The target is a RelE family toxin from a type II toxin-antitoxin system of Alphaproteobacteria, and the binder is a 113-residue nanobody.

Target sequence: MSGELYGYAYSEAALKFLETAVPAKIRVQIKQRVEALTSNATPPGCKKLHAVTDGEHPVYRVRQGDYRILYSVRGNPHQIVILDIGHRKDIYR

Starting nanobody: DVQLVESGGGLVQPGGSLRLSCAASESLSSLGSMAWYRQGPGEQRELVAVITSGGRRLYADSVKGRFTISRDNAKNMVYLLMSNLRPEDTAVYYCNRLDGGPWGQGTQVTVSS

Computed backbone of the complex, before any changes:
């Protein structure tokens, strides 16, 4: 807790998905990716969703393997909120 | 793999309403957040609305208060209820995940008097 620039929290839905739908090896990687956001909220490979916000807060997406992590960045207090996590399934036509 | 199909577009008068549908061939829950995008004539495709797997809704400023995104997990459907439509809402509307990817044909919405 001490020394970090941002705190973080998972939404209930994101945490449930992470605990129930993600293999254990990948779960560790996603948690590490999320923890890295606390020291750099806009890391290389993130994408800002310019068109939408979470209330007044900017929304971003990062990837970890076949999973996508949607989060908002808040700045009083400094907090990362993990809004959702989902799997990258191929879409066919 | 998942197939997504958009429908429900049409020609409406300004101030009118339409409900767009997006049918998924499999469960939406593993896909996480779903979104509607649109592309107007000569414009780049833009994100309009997002719904998370937990039901949180995010909107572009241009549509806040007029559009409502929803999902029905039992039917594997995502909807976009569009109210108080304006000529600038004219576009092809697409359903997809947040990361983009393969785009379907979309569904045309035309708002004209």
């Amino acid at each position: 807790m001490s020394g970090e620039l941002y705190g973080y929290a998972y939404s209930e839905a994101a945490l449930k998905f992470l605990e129930t739908a993600v293999p254990a090896k990948i779960r560790v990687q996603i948690k590490q990716r999320v923890e890295a956001l606390t020291s750099n909220a806009t890391p290389p490979g993130c994408k800002k969703l310019h068109a939408v916000t979470d209330g007044e807060h900017p929304v971003y997406r990062v990837r970890q393997g076949d999973y996508r992590i949607l989060y908002s960045v808040r700045g009083n207090p400094h907090q990362i909120v993990i809004l959702d996590i989902g799997h990258r399934k191929d879409i066919y036509r | 793999d998942v197939q997504l199909v958009e429908s429900g577009g049409g020609l409406v008068q300004p101030g009118g309403s339409l409900r767009l549908s997006c049918a998924a061939s499999e469960s939406l829950s593993s896909l996480g957040s779903m979104a509607w995008y649109r592309q107007g004539p000569g414009e780049q495709r833009e994100l309009v609305a997002v719904i998370t797997s937990g039901g949180r809704r995010l909107y572009a400023d241009s549509v806040k208060g007029r559009f409502t995104i929803s999902r029905d997990n039992a039917k594997n459907m995502v909807y976009l209820l569009m109210s108080n439509l304006r000529p600038e809402d004219t576009a092809v509307y697409y359903c997809n995940r947040l990361d983009g990817g393969p785009w379907g044909q979309g569904t045309q919405v035309t708002v004209s008097s």

The site spans a strand surface carrying the toxin's L70, L83 and D84, a basic cluster of R61, R63 and R68, the loop from K47 to D54, and the tail from H87 to R93. Numbering runs sequentially along each chain, without an antibody scheme. All structures and outcomes here are computed, not measured. Each mutant is made from the incumbent, the best design so far, and compared with it. Changed residues are always the nanobody's, and their partners the toxin's.

The first mutant combines S30L in CDR1 with Y59L in CDR2. S30 makes a backbone hydrogen bond to H87, while Y59 only grazes A51, V52 and T53. Predicted binding is improved, and this becomes the incumbent. The pose shifts, with L30 lying against Y92 and L59 bonding to T53 backbone to backbone. Either change could be responsible.

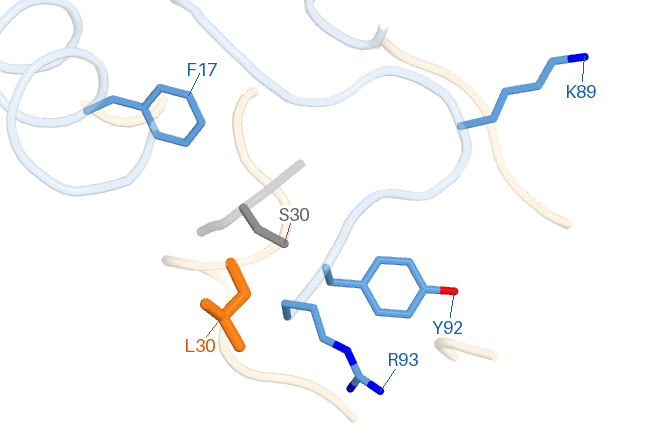
S30L near the toxin's F17, K89 and Y92, with the old side chain gray, the new one orange and target residues blue. These views use one predicted model apiece and draw its polar contacts as dashes; the text counts only contacts that most of the models share.

Next come L58T in CDR2 and D99Y in CDR3. L58 rests on V52, T53, D54, V59 and L83, and D99 forms a salt bridge with R68. Predicted binding falls sharply, and no reliable pose emerges. Shrinking a hydrophobic contact and removing a charge pair could each be costly.

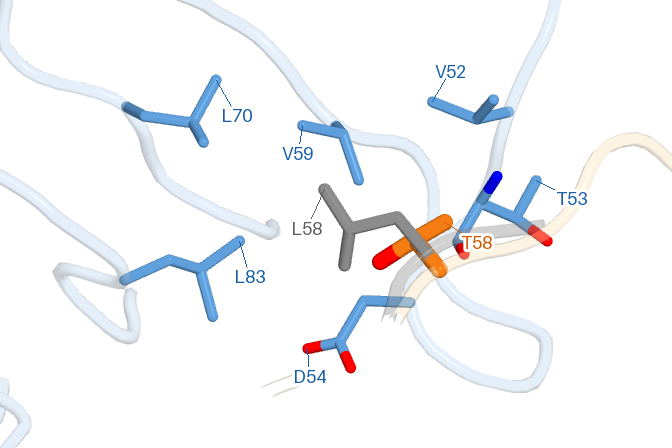
L58T overlaid on the incumbent's pose, by the toxin's V52, V59 and L83.

L30S, paired with S33P in CDR1, restores the original serine. L30 contacts Y92, and S33 hydrogen-bonds to D84. The pair improves predicted binding and is carried forward. The pose shifts again: S30 regains H87 and also bonds to K89, while P33 sits against L70 and D84. The proline ring plausibly suits this partly hydrophobic spot and may stiffen the loop.

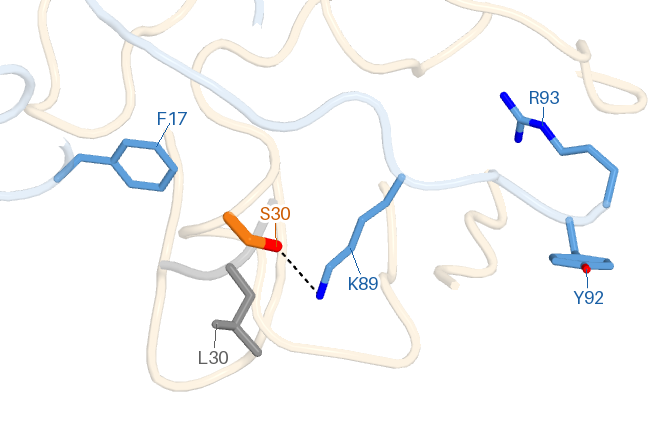
L30S beside the toxin's F17, K89 and Y92.

D99P and P102Q both alter CDR3. D99 now pairs with K47, R61 and R63, while P102 leans on I91 and R93 and bonds to the latter through its backbone. The result is a large reduction in predicted binding, with no trustworthy placement. The changes remove an acid from a basic patch and move a proline within the loop, and either might disrupt docking.

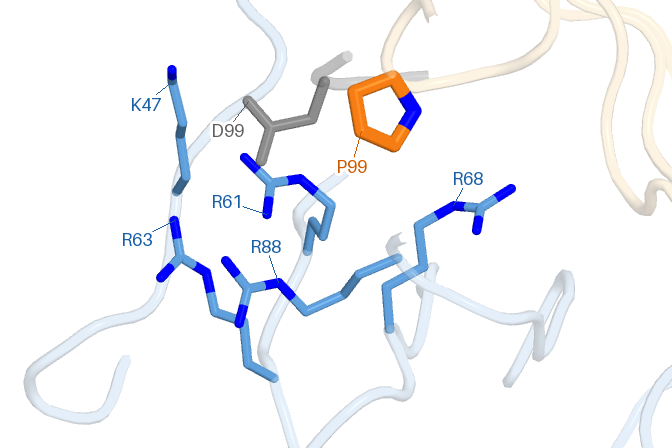
D99P among the toxin's K47, R61, R63 and R68.

Another mutant takes P33S with R57K in CDR2. P33 touches L70 and D84, whereas R57 has no lasting partner. Predicted binding is reduced. S33 recovers hydrogen bonds to D84 but gives up L70, and K57 stays unengaged. This suggests that proline's packing is worth more here than serine's hydrogen bonds.

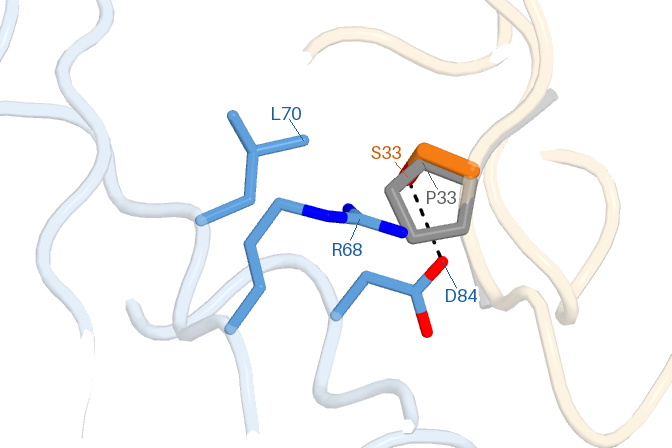
P33S next to the toxin's L70 and D84.

S30G and D99S replace the serine that holds H87 and K89 and the aspartate that bridges K47, R61 and R63. Predicted binding drops steeply, and the complex cannot be modelled with confidence. Serine cannot form those salt bridges, and glycine may loosen CDR1.

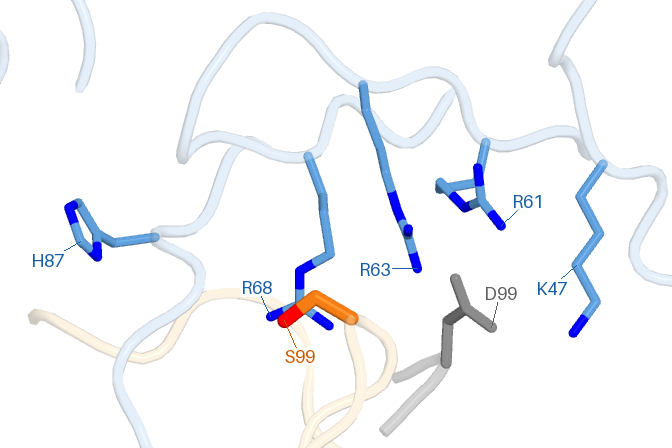
D99S overlaid on the incumbent's pose, facing the toxin's K47, R61 and R63.

In CDR3, N96W accompanies R97M. N96 just brushes I91 and R93. R97 lies along R68, R88 and I91 and bonds to the backbone of R88 and K89, but puts its charge close to R68. Predicted binding is essentially unchanged, so the incumbent stays. W96 finds no stable partner, and M97 keeps only a backbone bond to R68. Relief from repulsion may offset the lost contacts.

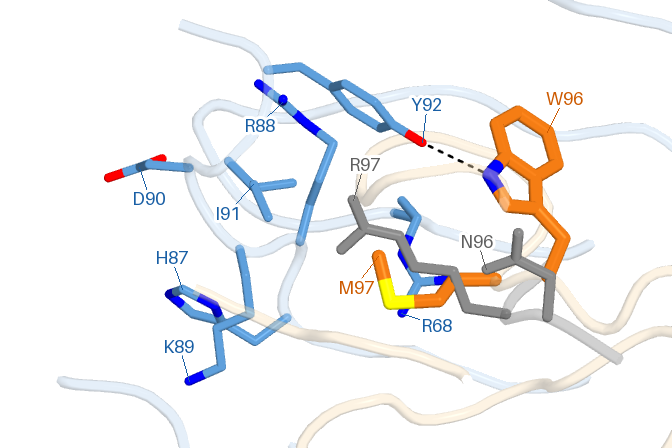
R97M and N96W near the toxin's R68, R88 and I91.

R97S alters the same arginine, together with T52H in CDR2, where threonine fits against L83 and D84. This time predicted binding is greatly reduced, and no dependable pose is found. Histidine may be too bulky for its spot, or serine too small and polar to cover I91.

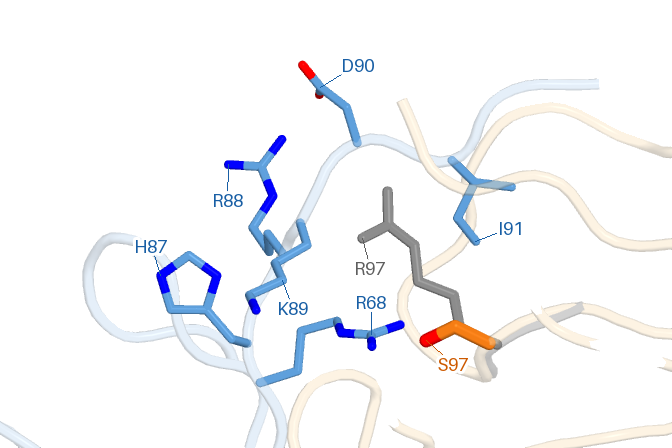
R97S overlaid on the incumbent's pose, by the toxin's R68, R88 and I91.

L31I and P33S fall close together in CDR1. L31 skims G86, H87 and K89, and P33 meets L70 and D84. Predicted binding is much reduced. I31 only brushes H87, S33 bonds to D84 without reaching L70, and the nanobody's D1 and V2 lose contacts with the tail. Branching near the backbone at 31 may compound the loss of proline.

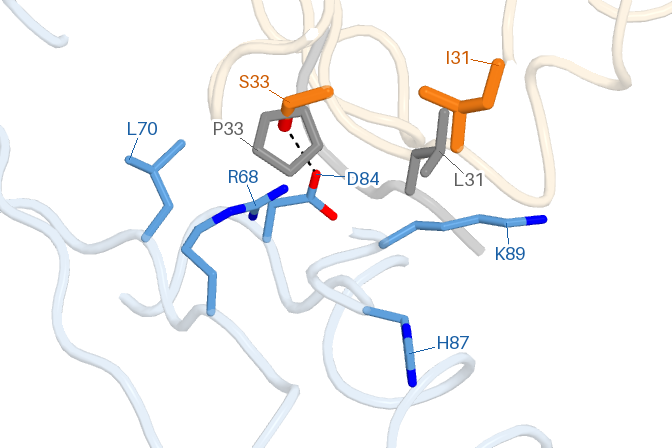
P33S and L31I with the toxin's L70, D84, H87 and K89.

L59Y returns tyrosine to a position at the fringe of A51, V52 and T53, while D99E lengthens the acid serving K47, R61 and R63. Together they reduce predicted binding. Y59 remains peripheral, and E99 pairs with K47 and R61 but not R63. The longer side chain may fit the cluster less well, though the tyrosine could also matter.

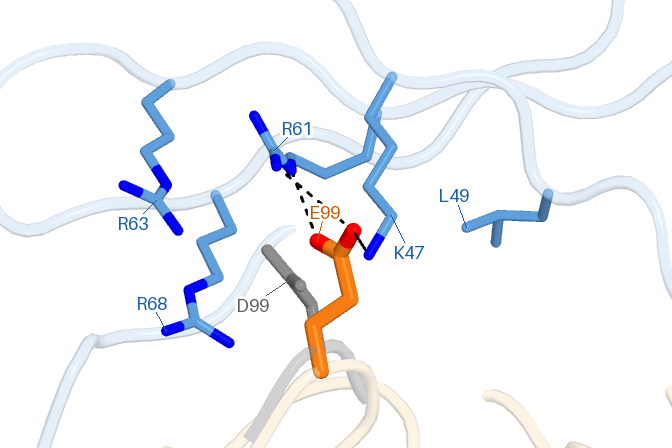
D99E facing the toxin's K47, R61 and R63.

S30N comes with R56Y in CDR2. S30 engages H87 and K89, while R56 pairs with D54 and touches L83, close to the like charge of R74. There is no real change in predicted binding, and neither is kept. N30 preserves the H87 backbone bond and reaches F17. Y56 hydrogen-bonds to D54 and still covers L83, so the salt bridge appears replaceable.

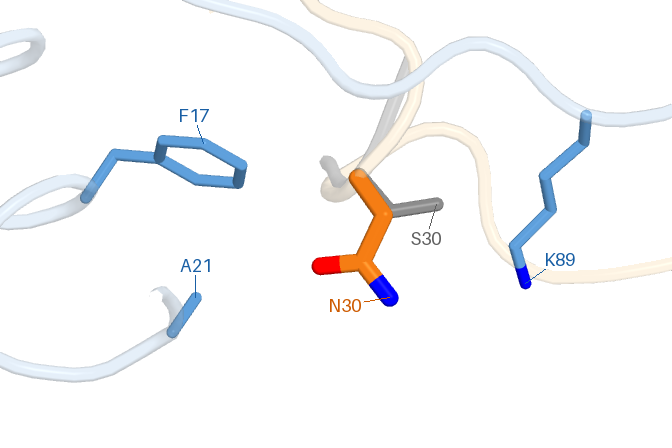
S30N near the toxin's F17, A21 and K89.

T52A trims the threonine against L83 and D84, and N96M replaces the asparagine at the edge of I91 and R93. Predicted binding suffers heavily, leaving no credible pose. Since a mutant with tryptophan at 96 held level, suspicion falls on the lost packing at 52, although it is not isolated.

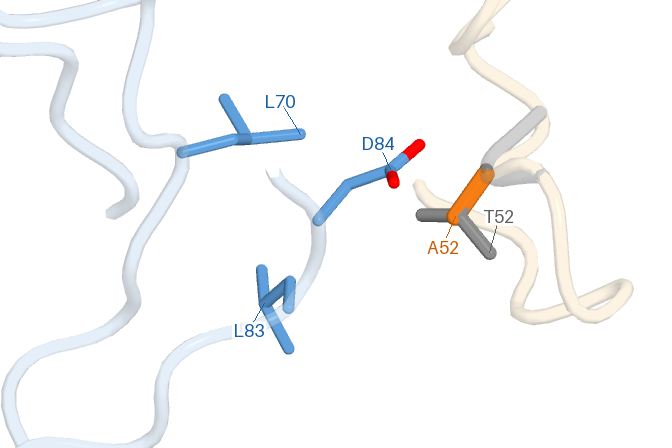
T52A beside the toxin's L70, L83 and D84.

E26H in CDR1 is combined with R97V. E26 only grazes K89, and R97 runs along R88 and I91 near the positive R68. Predicted binding is improved, making this the incumbent. H26 has no persistent contact, V97 sits on I91, and the nanobody's L4 gains a backbone bond to Y92. Valine probably helps by removing repulsion while keeping hydrophobic contact. The methionine and serine mutants also removed the charge without gaining, so shape or the accompanying changes must count too.

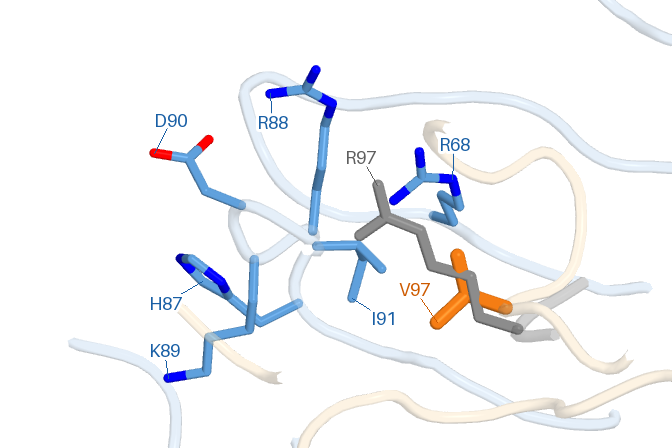
R97V by the toxin's R68, R88 and I91.

S30F and T52E replace the serine backbone-bonded to H87 and the threonine touching L83 and D84. A large loss of predicted binding follows. F30 keeps its bond and leans on H87, but E52 loses L83 and brings an acid against D84, a likely repulsion. The nanobody's V2 also loses its backbone bonds to D90 and Y92.

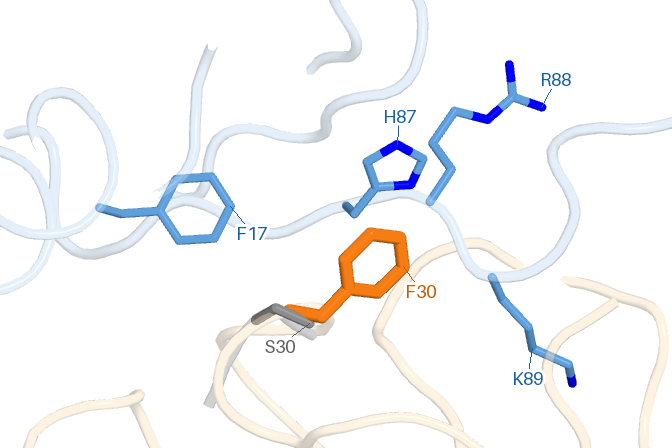
S30F near the toxin's F17, H87 and K89.

P33S and D99E are then tried together. P33 contacts L70 and D84, and in this incumbent D99 bridges R61, R63 and R68. Predicted binding declines. S33 again trades L70 for hydrogen bonds to D84, and E99 retains R63 and R68 but loses R61. As before, glutamate reaches fewer basic partners than aspartate.

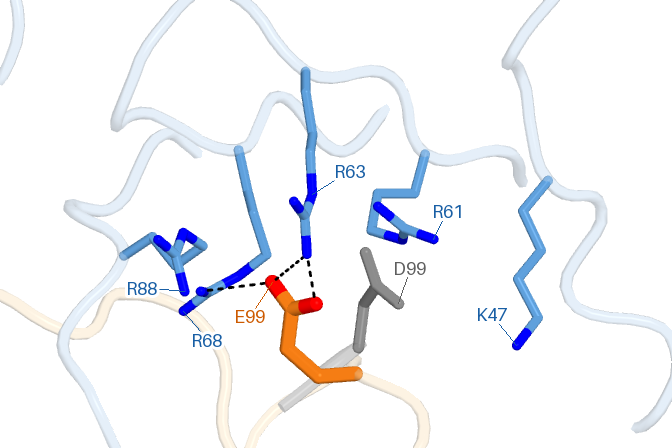
D99E among the toxin's R61, R63 and R68.

L58W enlarges the leucine lying on V52, D54 and V59, while G100V adds a side chain to a CDR3 glycine with no regular target contact. Predicted binding is severely reduced, and the docking becomes uncertain. Tryptophan may overfill the site, or valine may prevent a loop conformation that glycine allows.

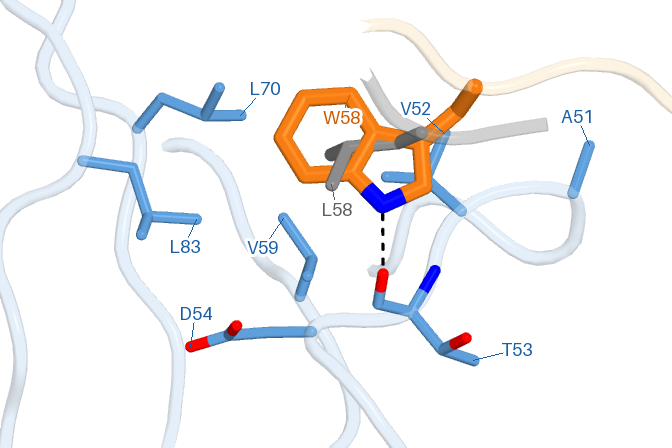
L58W against the toxin's V52, D54 and V59.

S27H and L31F place rings in CDR1, where S27 touches K89 and L31 touches K89 and I91. Predicted binding stays about level, and the incumbent is retained. H27 bonds to D90 and meets Y92, and F31 lies along R88, K89 and D90. However, the nanobody's V2 loses its backbone bonds to the tail, so the gains and losses seem to cancel.

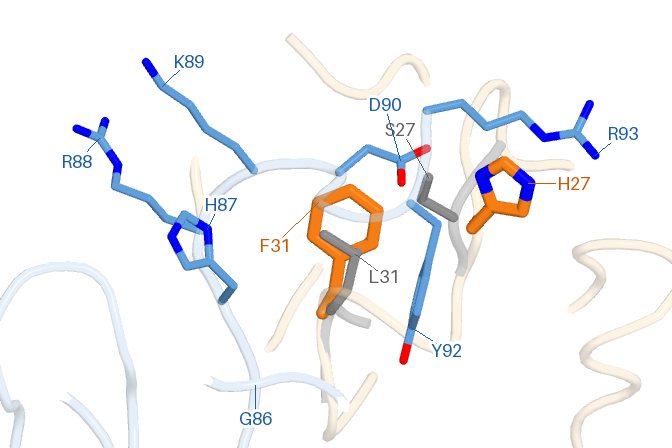
L31F and S27H along the toxin's R88, K89, D90 and Y92.

The best design overall is therefore the incumbent carrying E26H, S33P, Y59L and R97V. Its predicted binding is greatly improved over the start, and its interface is modelled with confidence.

Final nanobody: DVQLVESGGGLVQPGGSLRLSCAASHSLSSLGPMAWYRQGPGEQRELVAVITSGGRRLLADSVKGRFTISRDNAKNMVYLLMSNLRPEDTAVYYCNVLDGGPWGQGTQVTVSS

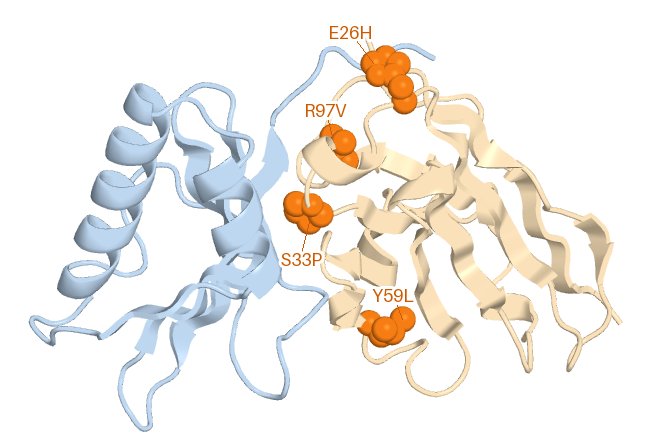
The whole final complex, with the target pale blue, the binder pale orange and side chains that differ from the start as orange spheres.

Changes always came in pairs, so preferences at single positions remain inferences. The predictions favor a binder that presents a short acid, D99, to the toxin's arginine cluster and a compact nonpolar residue, V97, to its I91. Over the toxin's L70, L83 and D84 they favor proline at binder position 33 and threonine at 52, with S53 supplying hydrogen bonds to D84. The binder's L58 and L98 cover the hydrophobic patches at V52 and V59 and at L49 and L70, while its V2, L4, S30 and P102 hold the toxin's tail largely through backbone bonds.

Binder positions 26, 27, 56 and 96 appear more tolerant. The predictions argue against removing or lengthening the acid at 99, returning 33 to serine, resizing 52 or 58, or putting a negative charge beside the toxin's D84. They also give no advantage to extra side-chain contacts that cost backbone pairing with the tail.